Student: The target is molybdopterin-guanine dinucleotide biosynthesis protein B from Carboxydothermus: MPLILQIVGYSNSGKTTVAEKLVQLFTRHGFKVGVVKHDVHGFEVDQPGKDTYRYRQAGGVKVGILGPGKAAFMVEREVLLEEVFEFYRDMDLILVEGFKNRPFPRIEVIRSEIYQEPFSPPGLLVAVVSDLNLEVDCPVFGFGEIDNLFQFLLKYFEMGGGV

The starting design is a 63-residue minibinder: MKELKERFKKESPEGFQKFLAIEALLEVGMMKNAEKLFERFKKNYPDEKEMIEVLEELIEEYR

How does it sit?

Tutor: Every structure and outcome here is predicted, and none is measured. The binder's second helix lays Leu20, Ala21, Ala24 and Leu25 across a hydrophobic patch formed by target Pro139, Phe152 and Tyr156. Its third helix follows a target loop, where binder Lys36, Arg40 and Asn44 meet the acidic Glu135 and Asp137. Throughout, residues numbered above 100 are the target's. Each step edits the incumbent, the best design so far, and is judged against it.

Student: Binder Asn33 hydrogen-bonds to the backbone of target Val140. What is the expected outcome of p.Asn33Phe?

Tutor: Binding is likely much impaired, so the starting design stays. No reliable pose emerges. Phenylalanine's side chain cannot make that hydrogen bond, and its rigid ring may fit poorly here.

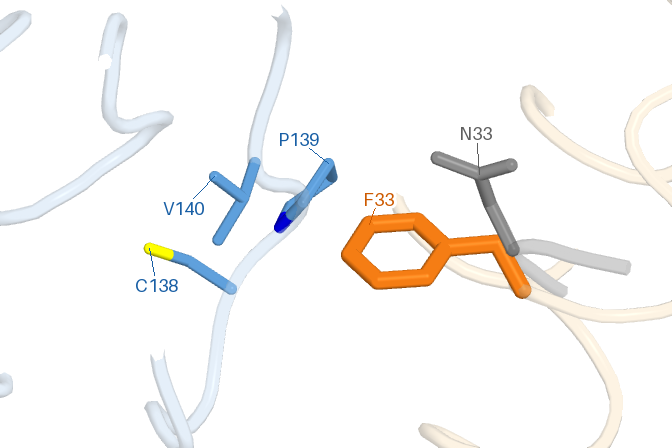
The edit p.Asn33Phe, with the old side chain gray, the new one orange, and target Cys138, Pro139 and Val140 blue. Only one of the repeated predictions is pictured each time, with dashes for its possible hydrogen bonds; the discussion ignores those that don't recur across predictions.

Student: Leu20 touches target Tyr156, Leu25 covers Pro139 and Phe152, Met30 meets Phe141 and Asn148, and Arg40 pairs with Glu135 and Asp137. What happens with p.Leu20Tyr, p.Leu25Gln, p.Met30Glu and p.Arg40Asn?

Tutor: Binding probably deteriorates sharply, and the edits are dropped. The binder's placement becomes uncertain. Making two hydrophobic contacts polar while removing a positive charge could undermine both halves of the interface.

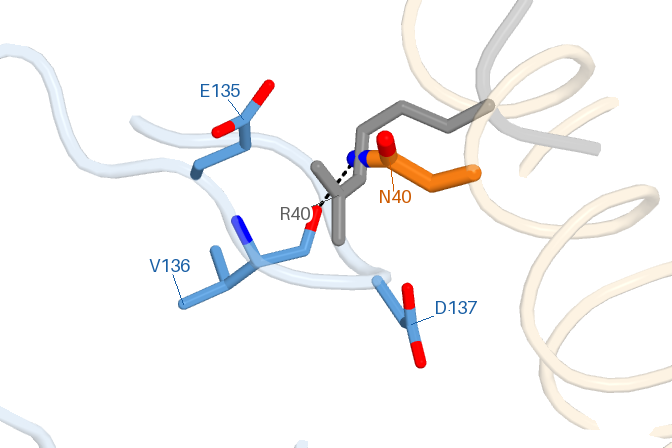
The edit p.Arg40Asn beside target Glu135, Val136 and Asp137.

Student: Gln17 hydrogen-bonds to the backbone of target Gly123, and Asn44 to Asp137. How would you classify p.Gln17Ile and p.Asn44Ser, together with p.Leu20Pro and p.Arg40Gln?

Tutor: Detrimental in the prediction, so none is kept. Pro20 still touches Tyr156 and Ser44 still bonds to Asp137, but Ile17 loses the backbone bond and Gln40 makes no salt bridges. Those losses, or proline straining the helix, may outweigh a new bridge from binder Lys43 to Glu135.

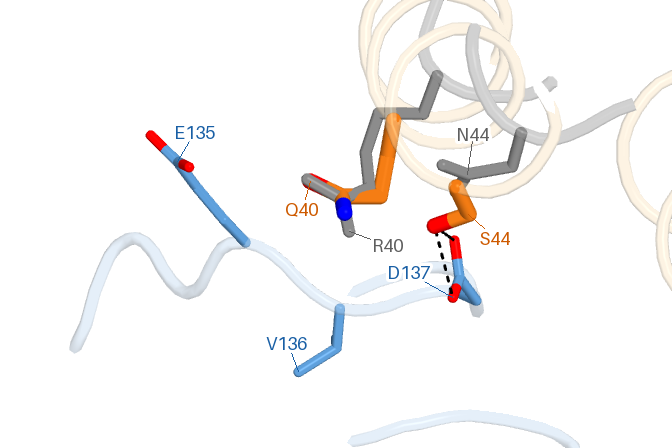
The edits p.Arg40Gln and p.Asn44Ser beside target Glu135, Val136 and Asp137.

Student: Ala21 rests against target Phe152 and Tyr156. Does p.Ala21Pro compromise binding?

Tutor: Yes, predicted binding is compromised, and alanine stays. Proline keeps both contacts and adds Pro139, but binder Lys18 loses its bond to the Asp137 backbone and Val28 leaves Gln151. Lacking an amide hydrogen, proline probably distorts the helix carrying them.

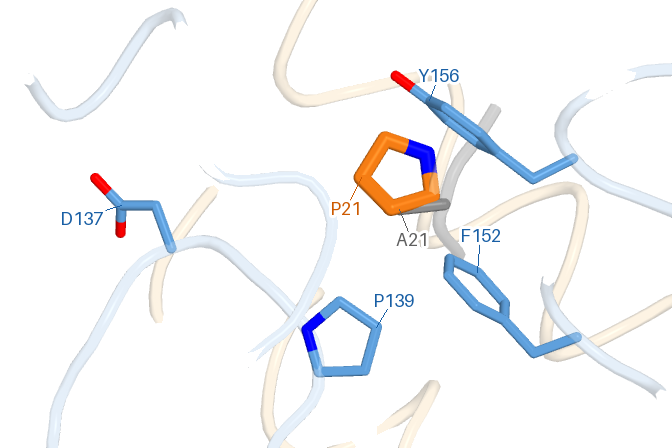
The edit p.Ala21Pro among target Asp137, Pro139, Phe152 and Tyr156.

Student: Lys10 has no lasting target contact, Lys18 bonds to the Asp137 backbone, and Val28 touches Gln151. Is the binder improved by p.Lys10Arg, p.Lys18Arg and p.Val28Ala?

Tutor: It appears so in the prediction, and this becomes the incumbent. Arg18 lies against Asp137 without the backbone bond, Ala28 still touches Gln151, and Gln17 settles against Gly123, while Lys36 loses its salt bridge to Glu135. These contacts don't clearly explain the gain.

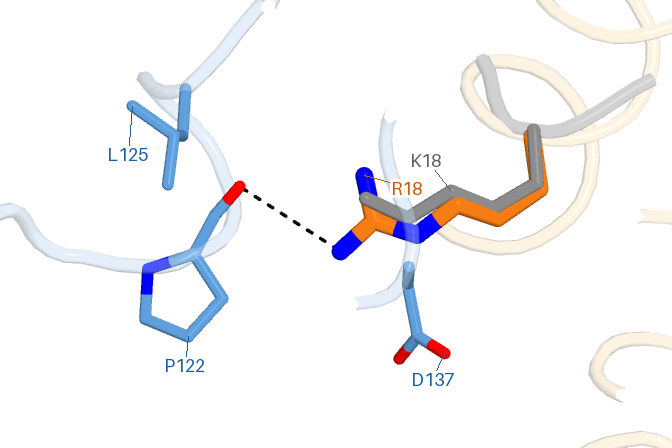
The edit p.Lys18Arg near target Pro122, Leu125 and Asp137.

Student: Gln17 meets target Gly123, Leu20 and Ala21 the aromatic patch, and Arg40 the acidic loop. What is expected from p.Gln17Ser, p.Leu20Ser, p.Ala21Val and p.Arg40Glu?

Tutor: Binding is likely far weaker than the incumbent's, with no dependable pose. Glu40 would face two negative charges, and branched valine may crowd the patch, though neither effect is isolated.

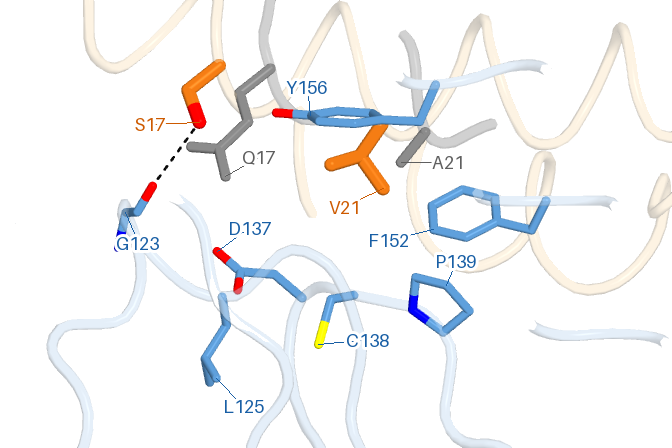
The edits p.Ala21Val and p.Gln17Ser near target Gly123, Pro139, Phe152 and Tyr156.

Student: Asn33 now only grazes target Val140, while Leu37 lies along Asp137, Cys138 and Pro139. What happens with p.Asn33Val and p.Leu37Phe, plus p.Ala21Gly and p.Arg40Lys?

Tutor: Binding probably falls steeply, so the incumbent stands. There is no trustworthy pose to inspect. Glycine may loosen the helix, and lysine may not reproduce arginine's hydrogen bonds, but the four edits cannot be separated.

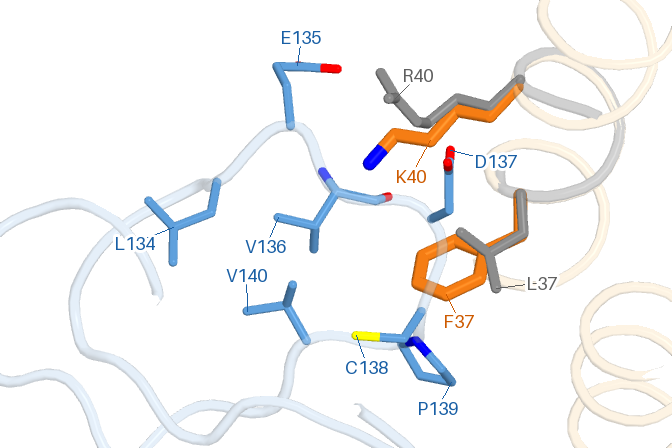
The edits p.Leu37Phe and p.Arg40Lys, overlaid on the earlier pose, along target Leu134 to Val140.

Student: Ala24 nestles against target Phe152, Lys155 and Tyr156. Is p.Ala24Glu enhancing, neutral or detrimental?

Tutor: Strongly detrimental to predicted affinity, so it is discarded. The complex has no settled arrangement. Although Lys155 offers an opposite charge, pushing a larger, charged side chain against two aromatic rings probably costs too much.

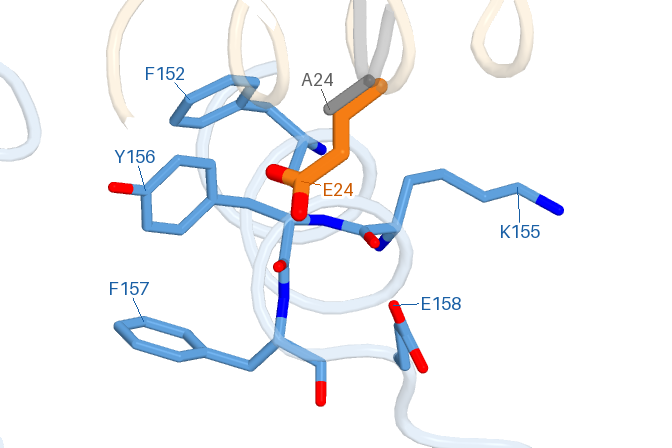
The edit p.Ala24Glu, overlaid on the earlier pose, beside target Phe152, Lys155 and Tyr156.

Student: Gly15 has no regular partner, whereas Gln17 meets target Gly123, Leu20 meets Tyr156, and Arg40 the acidic loop. Do p.Gly15Ala, p.Gln17Met, p.Leu20Ile and p.Arg40Ala compromise binding?

Tutor: Yes, modelled binding weakens, and the incumbent remains. Ile20 keeps Tyr156, but Met17 merely brushes it, and neither new alanine steadily engages the target. Arg18 gains bonds to the Leu125 and Asp137 backbones, apparently too little to replace the lost polar contacts.

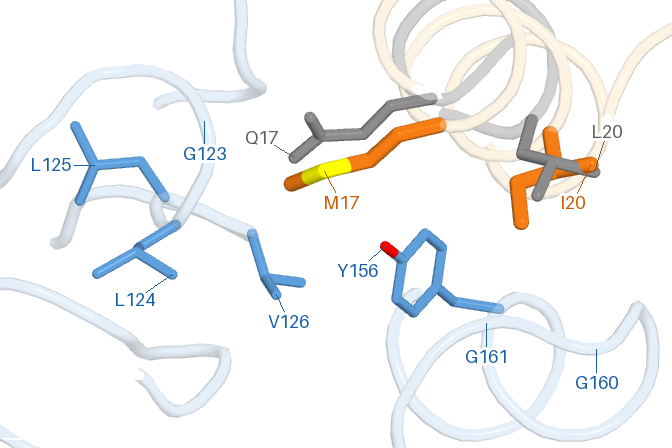
The edits p.Gln17Met and p.Leu20Ile near target Gly123, Leu125 and Tyr156.

Student: Arg18 and Leu37 both touch target Asp137, and Ala21 faces the aromatic rings. Do p.Arg18Gly, p.Ala21Phe and p.Leu37Tyr improve the binder?

Tutor: It appears not; predicted binding worsens greatly, and they are set aside. With the pose unresolved, one plausible cause is that phenylalanine overfills the space Ala21 occupies.

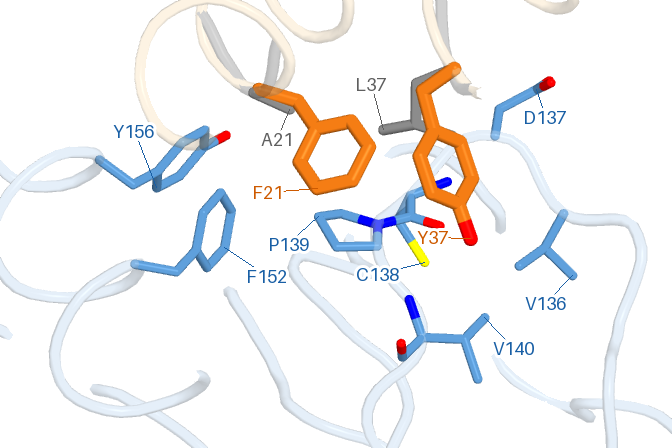
The edits p.Leu37Tyr and p.Ala21Phe, overlaid on the earlier pose, near target Asp137, Pro139, Phe152 and Tyr156.

Student: Arg18 and Asn44 contact target Asp137, Leu25 covers Pro139 and Phe152, and Ala28 meets Gln151. What should I expect from p.Arg18Tyr, p.Leu25Tyr, p.Ala28Phe and p.Asn44Ser?

Tutor: Likely severe impairment relative to the incumbent, and no convincing placement. Three new rings on one helix may keep it from seating.

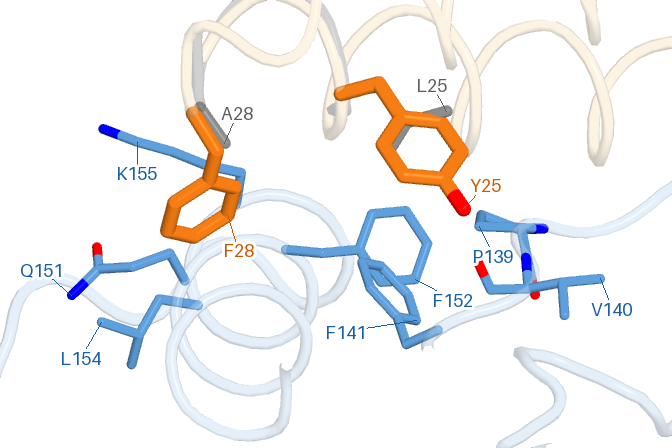
The edits p.Ala28Phe and p.Leu25Tyr, overlaid on the earlier pose, near target Pro139, Gln151 and Phe152.

Student: Glu27 leans on target Lys155, Ala28 on Gln151, and Leu37 and Asn44 on the loop. What happens with p.Glu27Arg, p.Ala28His, p.Leu37Phe and p.Asn44Gln?

Tutor: Binding probably deteriorates badly, and nothing carries forward. Arg27 might repel Lys155, but without a credible pose the cause stays open.

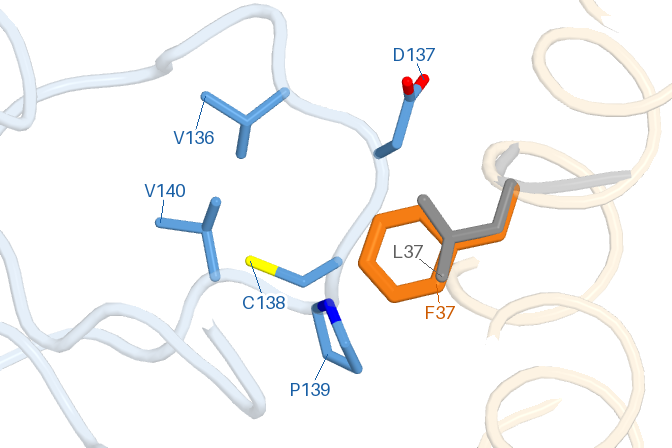
The edit p.Leu37Phe, overlaid on the earlier pose, along target Val136 to Val140.

Student: Ala21 faces the target's aromatic patch, Glu27 Lys155, Met30 Phe141, and Arg40 the acidic loop. How do you classify p.Ala21Lys, p.Glu27Phe, p.Met30Phe and p.Arg40Lys?

Tutor: Highly detrimental, as computed, leaving the incumbent in place. No clear pose results. Burying lysine's charge in the hydrophobic patch is one reasonable suspect.

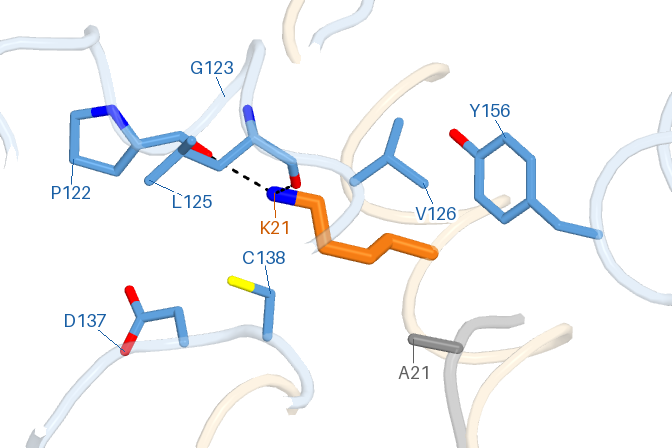
The edit p.Ala21Lys near target Leu125, Asp137, Cys138 and Tyr156.

Student: Asn33 still only skims target Val140. Does p.Asn33Lys compromise binding?

Tutor: It doesn't; it strengthens predicted binding and joins the incumbent. Lys33 hydrogen-bonds to the Val140 backbone, lies against Phe141 and forms a salt bridge with Glu145. A long, flexible chain with a positive tip seems to suit this spot, offering reach that asparagine lacks and polar contacts that phenylalanine and valine cannot make.

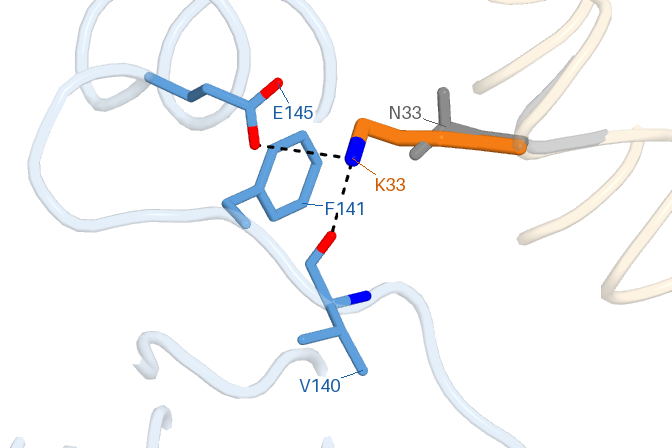
The edit p.Asn33Lys beside target Val140, Phe141 and Glu145.

Student: Met30 touches target Phe141 and Asn148, Leu37 spans Asp137 to Pro139, and Glu6 and Glu56 have no stable target contacts. Is the binder improved by p.Glu6Lys, p.Met30Leu, p.Leu37Phe and p.Glu56Lys?

Tutor: It appears so; modelled binding improves, and all four are kept. Leu30 and Phe37 retain the same partners, and neither new lysine engages the target steadily. Asp137 gains a salt bridge from Arg18 and a hydrogen bond from binder Tyr45 but loses its bridge to Arg40, while Leu20 leaves Tyr156. The rearrangement around Asp137 may help. Phe37 also features in two much poorer variants, so it cannot take the credit alone.

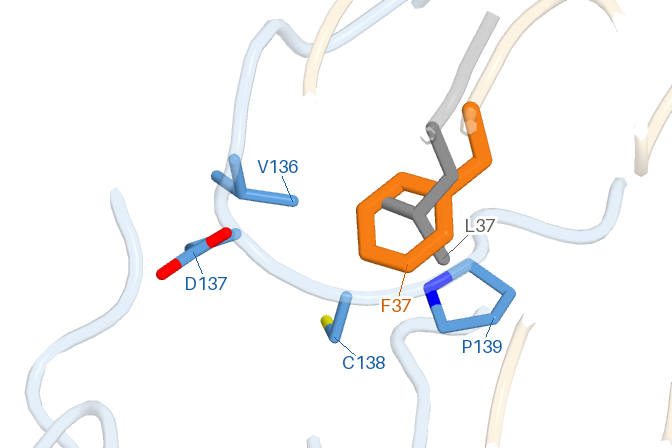
The edit p.Leu37Phe beside target Val136, Asp137, Cys138 and Pro139.

Student: Ala21, Leu25 and Phe37 now all touch target Pro139. What is the expected outcome of p.Ala21Gly, p.Leu25Phe and p.Phe37Lys?

Tutor: Binding is likely far below the incumbent's, and the pose is uncertain. Removing a methyl group, adding bulk and introducing charge together probably disrupt the hydrophobic cluster around Pro139.

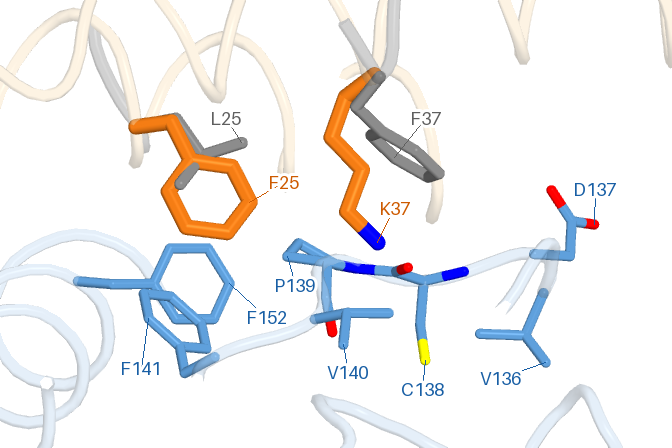
The edits p.Phe37Lys and p.Leu25Phe, overlaid on the earlier pose, near target Asp137, Pro139 and Phe152.

Student: Arg18 bonds to target Pro122 and Asp137, while Ala24 and Leu25 share Phe152. What happens with p.Arg18Lys, p.Ala24Phe and p.Leu25Val?

Tutor: Binding probably drops sharply, so the incumbent holds. No firm pose is found. As with glutamate earlier, position 24 may lack room for a large side chain, though the other edits could contribute.

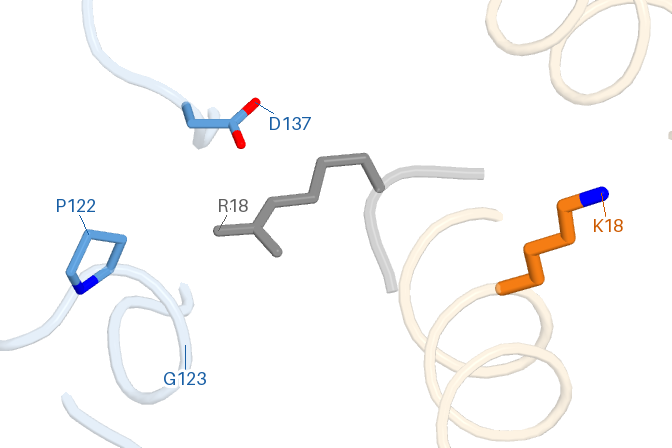
The edit p.Arg18Lys, overlaid on the earlier pose, near target Pro122, Gly123 and Asp137.

Student: Which design is best overall?

Tutor: The one carrying p.Glu6Lys, p.Lys10Arg, p.Lys18Arg, p.Val28Ala, p.Met30Leu, p.Asn33Lys, p.Leu37Phe and p.Glu56Lys. It is predicted to bind far better than the start, with a confidently modelled interface: MKELKKRFKRESPEGFQRFLAIEALLEAGLMKKAEKFFERFKKNYPDEKEMIEVLKELIEEYR

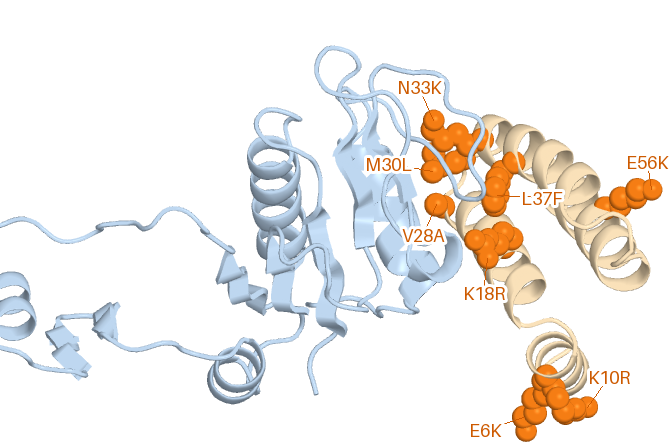
The whole final complex, with the target pale blue, the binder pale orange, and side chains that differ from the start as orange spheres.

Student: So what does this target want from a binder?

Tutor: The predictions favor a close-fitting helix over target Pro139, Phe152 and Tyr156, with small alanines at binder positions 21 and 24 and leucine at 25. Hydrophobic side chains at 30 and 37 extend that surface toward Phe141 and along the loop.

Around it, they favor positive charges and hydrogen-bond donors. Lys33, reaching target Val140 and Glu145, is the only gain traced to a single edit. Arg18, Asn44 and Tyr45 surround Asp137, Arg40 pairs with Glu135, and Gln17 bonds to the backbones of Gly123 and Leu125.

Single edits argue against proline at 21, glutamate at 24 and phenylalanine at 33. Less directly, because those edits come in groups, the predictions also favor keeping Gln17, Leu25 and Arg40, and avoiding bulk at 21 and 24 and glycine or lysine at 21.